User: Here are a target and a nanobody designed against it. How does the starting design sit?

Target, flagellar protein FliT from Acidihalobacter: MQTRASRVDLLATLIRNARALLAEAARVSDWESLLAREEKLRHELSAVLADPIQSEEVAAVRIALQELLALNQQTVAIIENRMNEASSALQHVSLVQRAAQAYGHTANCSP

Starting nanobody: QVQLQESGGGLVQAGGSLRLSCAASGNTNISGFNGWYRQAPGKEREFVAAIFEGDWTDYADSVKGRFTISRDNAKNTVYLQMNSLKPEDTAVYYCASYYFKYWGQGTQVTVSS

Reply: All structures and outcomes here are computed predictions, with no assay behind them. Numbering is sequential along each chain, not by an antibody scheme.

The nanobody lies across target helices. Its Phe33 (CDR1), Phe47 (framework), Phe52 (CDR2) and Phe100 (CDR3) surround the target's Ala26, whose backbone hydrogen-bonds to framework Tyr37. From CDR2, Trp56 covers the target's Arg19, Leu22, Ala23 and Leu71, while Asp58 and Tyr59 hold its Arg27. The binder's Glu53, Tyr99 and Phe100 reach the target stretch from Gln74 to Arg82. Each step is compared with the template, the best design so far.

User: The first step is T28I in CDR1, where the binder's Thr28 has no stable contact with the target. What happens?

Reply: The predicted effect is positive, and Ile28 enters the template. It makes no lasting contact either, so the interface doesn't explain the gain.

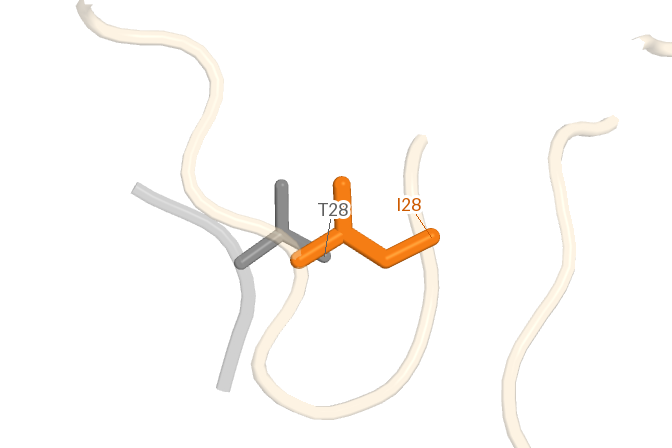
T28I, with no target residue near enough to draw; close-ups show the old side chain gray, the new one orange and target residues blue. The close-ups each come from a single predicted structure, whose polar contacts are dashed; some don't hold up in repeat predictions, and the text doesn't count them.

User: The binder's Tyr99 rests against the target's Gln74, Ala77 and Ile78, with a backbone hydrogen bond to Asn81. What does Y99T do?

Reply: It ranks lower. Thr99 has no persistent contact, and the binder's Phe100 loses Ala26, although its Phe33 picks up Ile78. Threonine is probably too short to span this helical surface.

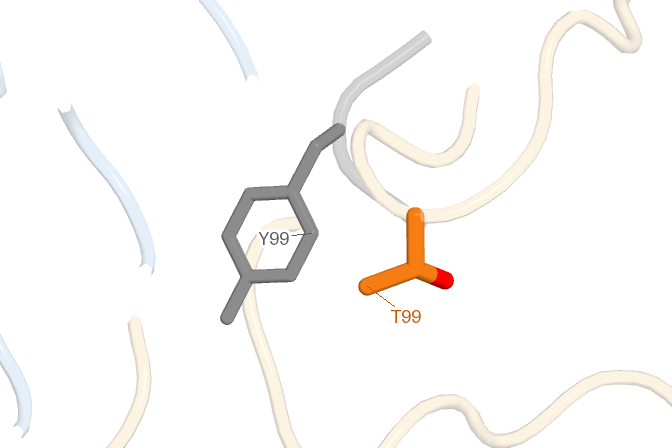
Y99T, with the old binder laid onto the new pose and no target residue in range.

User: And Y99L, putting leucine against that same patch?

Reply: Predicted affinity is far lower. No reliable pose emerges, so there are no contacts to interpret, but hydrophobicity alone seems insufficient here.

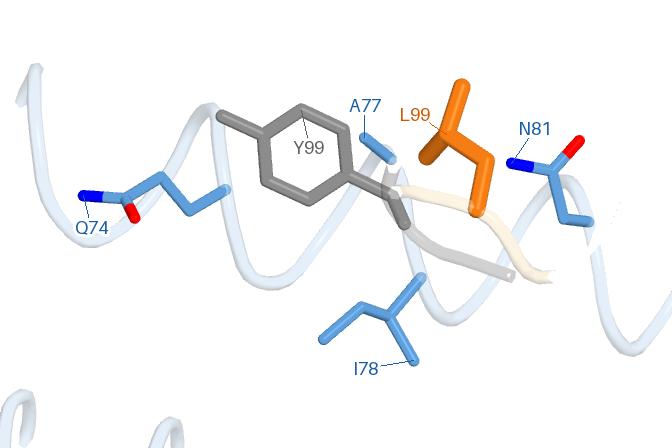
Y99L laid onto the earlier pose, with target Gln74, Ala77, Ile78 and Asn81.

User: Y99F keeps the ring that lies on that patch and removes the hydroxyl. How does it fare?

Reply: It underperforms badly in silico. The pose shifts, Phe99 finds no stable contact, and Phe100 again leaves the target's Ala26. Together, the three replacements suggest that both ring and hydroxyl matter, though tyrosine's hydrogen bond to Asn81 uses its backbone, leaving the hydroxyl's role unexplained.

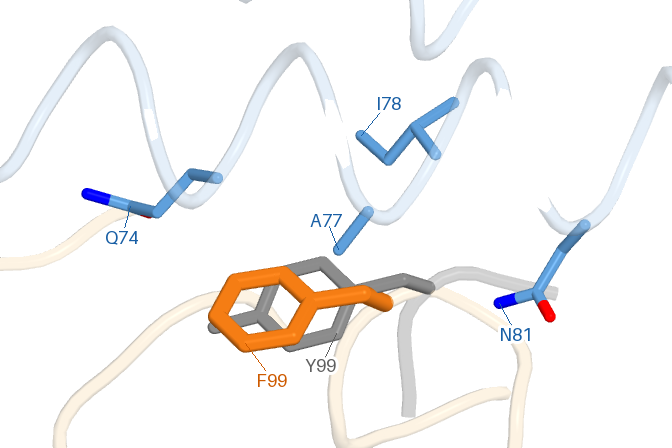
Y99F beside target Gln74, Ala77, Ile78 and Asn81.

User: In CDR2, the backbone of Tyr59 hydrogen-bonds to the target's Arg27. What about Y59P?

Reply: The predicted effect is strongly negative. The nanobody docks differently, with the Pro59 backbone bonding to the target's Arg62. Losing tyrosine may disturb the local shape that presents this backbone to Arg27.

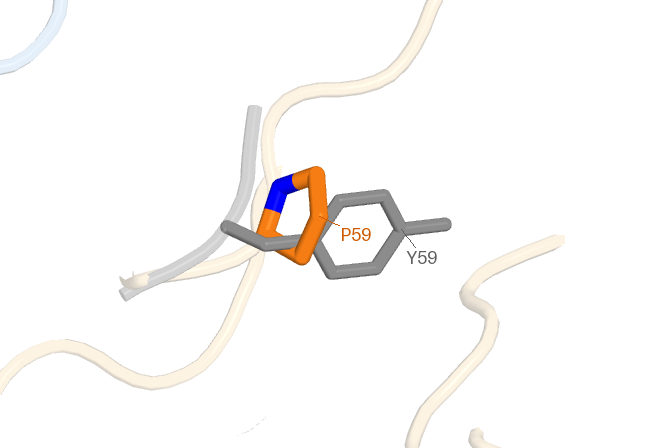
Y59P, with the old binder laid onto the new pose and no target residue in range.

User: The binder's Phe100 contacts the target's Ala26, Ile78 and Arg82. What comes of F100D?

Reply: Predicted affinity is lower. Asp100 forms a salt bridge with Arg82, and the binder's Asp58 picks up Ala23, but position 100 no longer covers Ala26 or Ile78. The ion pair probably doesn't repay placing a charge beside that nonpolar surface.

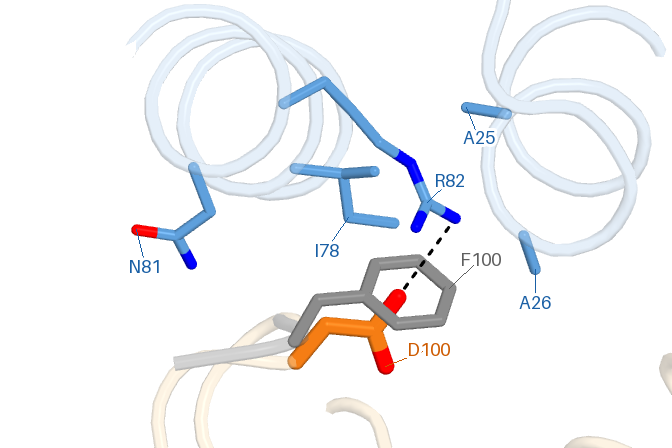
F100D with target Ala25, Ala26, Ile78, Asn81 and Arg82.

User: And F100Y, adding a hydroxyl to the ring that meets those residues?

Reply: That ranks far lower and yields no dependable pose. The space may be too tight for anything longer than phenylalanine.

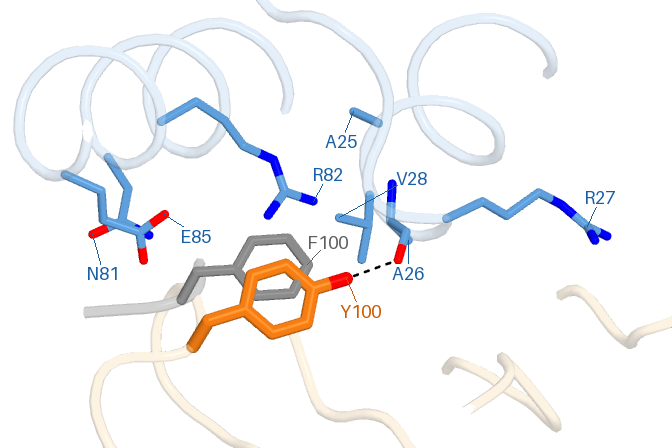
F100Y with target Ala25, Ala26, Arg27, Val28, Asn81, Arg82 and Glu85.

User: Glu53 in CDR2 leans on the target's Gln74 and hydrogen-bonds to it through the backbone. What does E53D change?

Reply: Predicted affinity is much lower. The binder adopts another pose, where Asp53 only grazes the target's Leu49 and Ala50. The charge is unchanged, so the shorter side chain, with its carboxylate nearer the loop backbone, is the likelier cause.

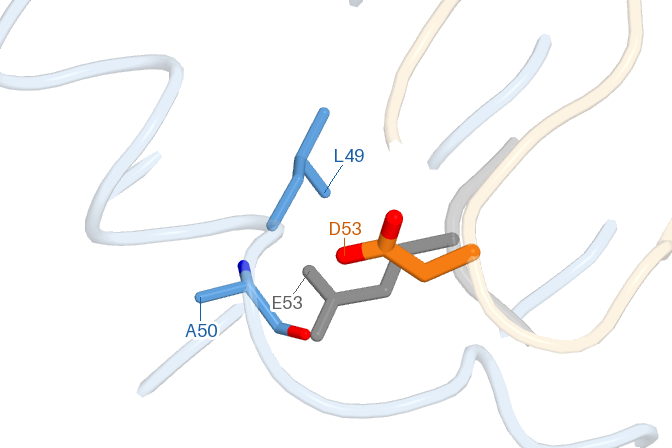
E53D, with the old binder laid onto the new pose, near target Leu49 and Ala50.

User: Its neighbor Phe52 sits on the target's Leu22 and Ala26. How does F52W compare?

Reply: It underperforms in silico. Trp52 keeps both contacts and also reaches Ile78, so lost contacts aren't the explanation. The larger ring may crowd the aromatic cluster.

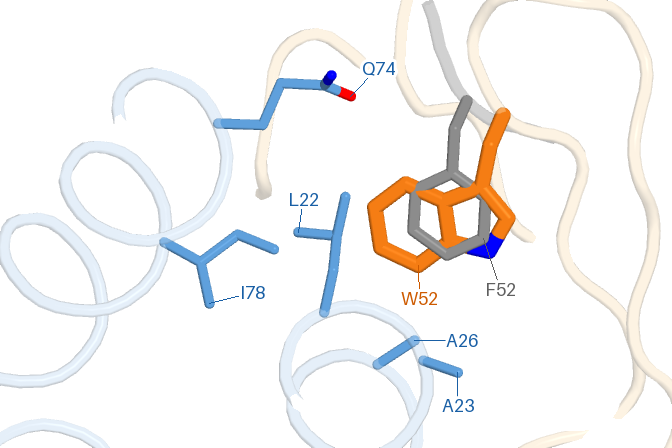
F52W with target Leu22, Ala23, Ala26, Gln74 and Ile78.

User: The binder's Phe33 also touches the target's Ala26. What about F33Y?

Reply: The predicted effect is negative. Tyr33 still meets Ala26, so the contacts give no clear reason. Perhaps the hydroxyl is partly buried without a partner.

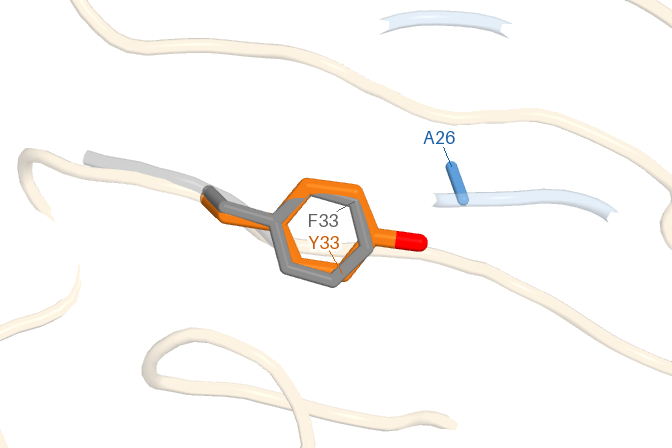
F33Y beside target Ala26.

User: In the template, Trp56 lies over the target's Leu22 and Ala23. What follows from W56E?

Reply: The variant ranks lower. It binds in another pose, with Glu56 against the target's Ser55 and Val58. A charged side chain is probably a poor substitute for a broad ring on the original nonpolar patch.

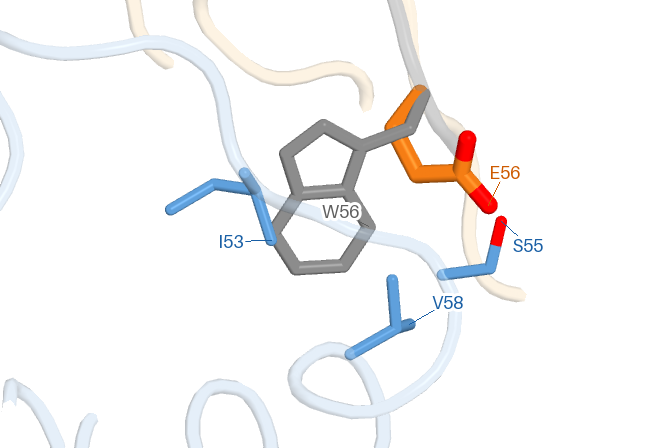
W56E, with the old binder laid onto the new pose, near target Ile53, Ser55 and Val58.

User: The binder's Asp58 forms a salt bridge with the target's Arg27. And D58S?

Reply: Predicted affinity is far lower, and no trustworthy pose is found. Serine cannot balance the arginine's charge, which suggests that this pair helps fix the nanobody in place.

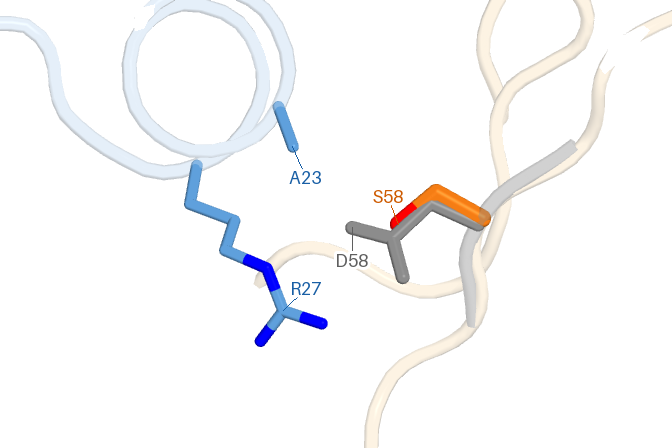
D58S laid onto the earlier pose, with target Ala23 and Arg27.

User: Tyr98 in CDR3 only brushes the target's Asn81. What does Y98D do?

Reply: It outperforms the template in silico, so Asp98 is carried forward alongside Ile28. It too just brushes Asn81, so the contacts don't account for the gain. An effect on the loop's shape or charge is possible.

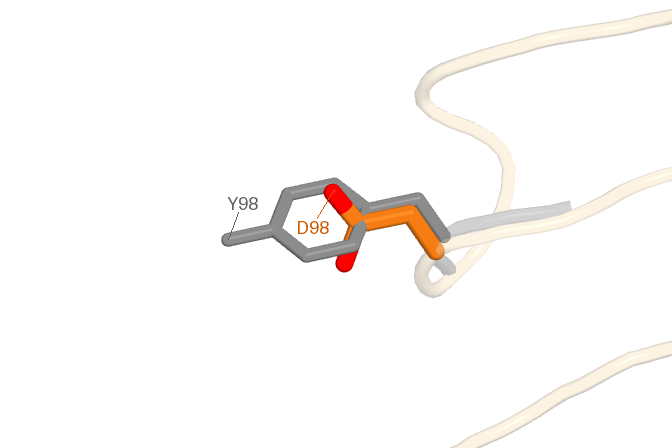
Y98D, with no target residue near enough to draw.

User: Back at Tyr59 and its backbone bond to the target's Arg27, how does Y59V fare?

Reply: It ranks much lower. The binder settles in a different pose, with Val59 scarcely reaching the target's Arg62. Valine has an ordinary backbone, so proline's rigidity cannot be the whole problem at this position.

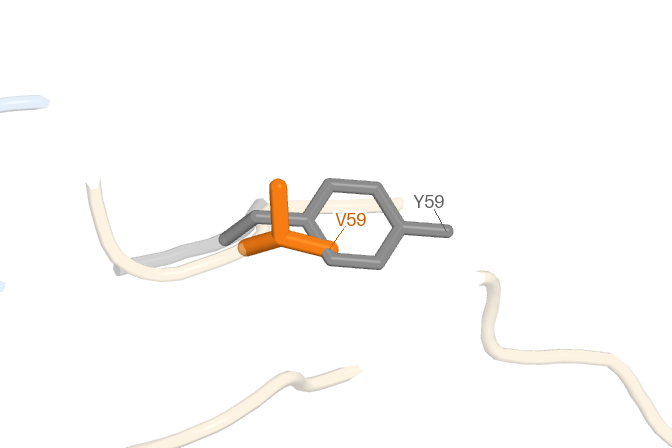
Y59V, with the old binder laid onto the new pose and no target residue in range.

User: Glu53 keeps its backbone bond to the target's Gln74 in this template. What about E53Y?

Reply: The predicted effect is roughly neutral, and the template keeps Glu53. Tyr53 preserves the bond and rests against Ala70 and Gln74. Set beside aspartate, this suggests that length matters more here than charge.

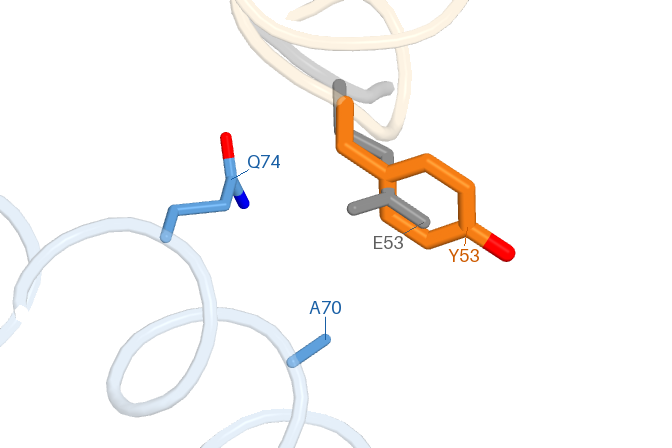
E53Y with target Ala70 and Gln74.

User: And Y59L, again replacing the tyrosine whose backbone holds the target's Arg27?

Reply: It underperforms in silico, though less severely than proline or valine. The pose shifts, and the Leu59 backbone bonds to the target's Arg62. All three lose Arg27, so tyrosine's side chain probably supports that backbone bond indirectly.

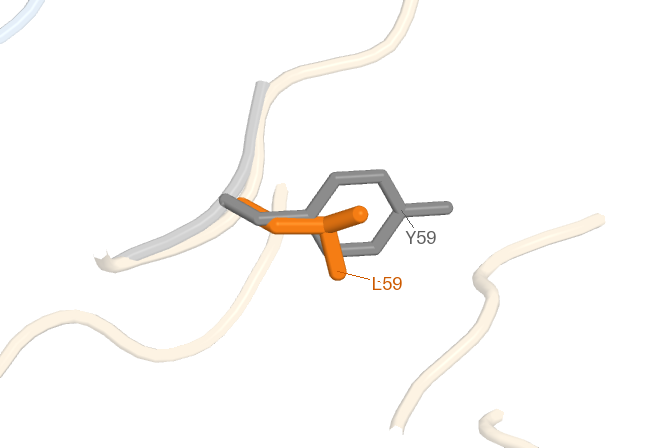
Y59L, with the old binder laid onto the new pose and no target residue in range.

User: What does F100Q make of Phe100's place against the target's Ala26, Ile78 and Arg82?

Reply: Predicted affinity is about unchanged, so Phe100 stays. Gln100 hydrogen-bonds to Arg82 and the Ala26 backbone, while the binder's Phe33 gains Ile78. These contacts seem to offset losing the ring, without aspartate's charge.

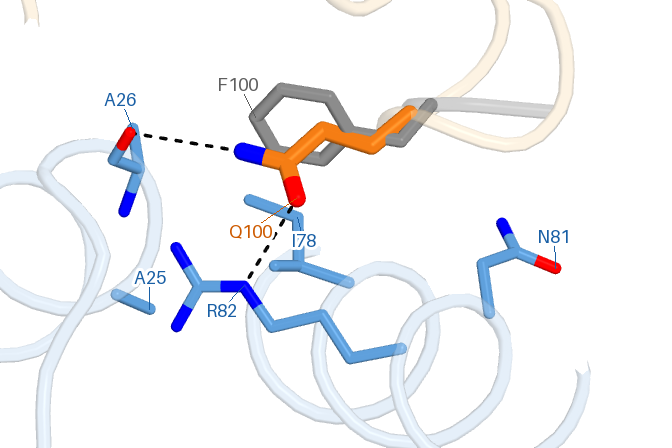
F100Q with target Ala25, Ala26, Ile78, Asn81 and Arg82.

User: And F100L, with leucine facing those same residues?

Reply: It ranks higher, and Leu100 joins the template. It gives up Ala26 but keeps Ile78 and Arg82, and Phe33 again reaches Ile78. That extra contact also appears with glutamine, so it is unlikely to be the whole reason. Leucine probably fits by being compact yet nonpolar.

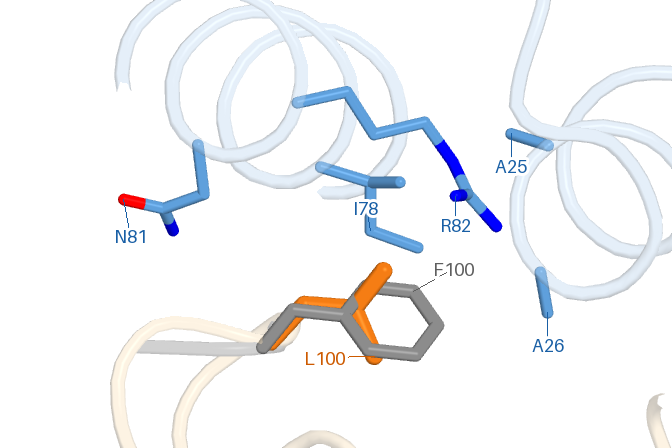
F100L with target Ala25, Ala26, Ile78, Asn81 and Arg82.

User: Which design comes out best overall?

Reply: T28I+Y98D+F100L, which ranks far higher than the start and has a confidently predicted interface.

Final nanobody: QVQLQESGGGLVQAGGSLRLSCAASGNINISGFNGWYRQAPGKEREFVAAIFEGDWTDYADSVKGRFTISRDNAKNTVYLQMNSLKPEDTAVYYCASDYLKYWGQGTQVTVSS

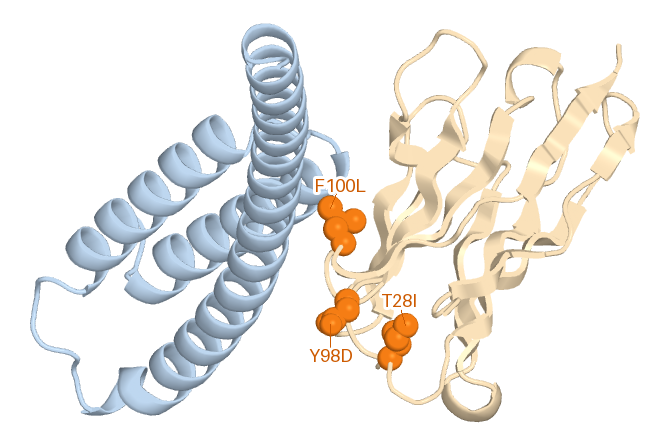
The final complex, target pale blue and binder pale orange, with side chains that differ from the start as orange spheres.

User: So what does this target want from a binder?

Reply: The predictions favor nonpolar cover over the target's Leu22, Ala23, Ala26 and Ile78, supplied by the binder's Phe33, Phe52, Trp56 and Leu100. Framework Tyr37 and Phe47 also meet Ala26, but no step tests them. The target's Arg27 is best served by an acidic residue at 58 with tyrosine at 59, and its surface from Gln74 to Asn81 by tyrosine at 99.

Binder position 100 suits a medium-sized, uncharged side chain, preferably leucine, while 53 accepts glutamate or tyrosine. Ile28 and Asp98 are favored for reasons the contacts don't reveal.

The predictions argue against enlarging the rings at 33, 52 or 100, putting an acid at 56 or 100, shortening Glu53, removing the charge at 58, and replacing Tyr59 or Tyr99, even with phenylalanine in the case of Tyr99.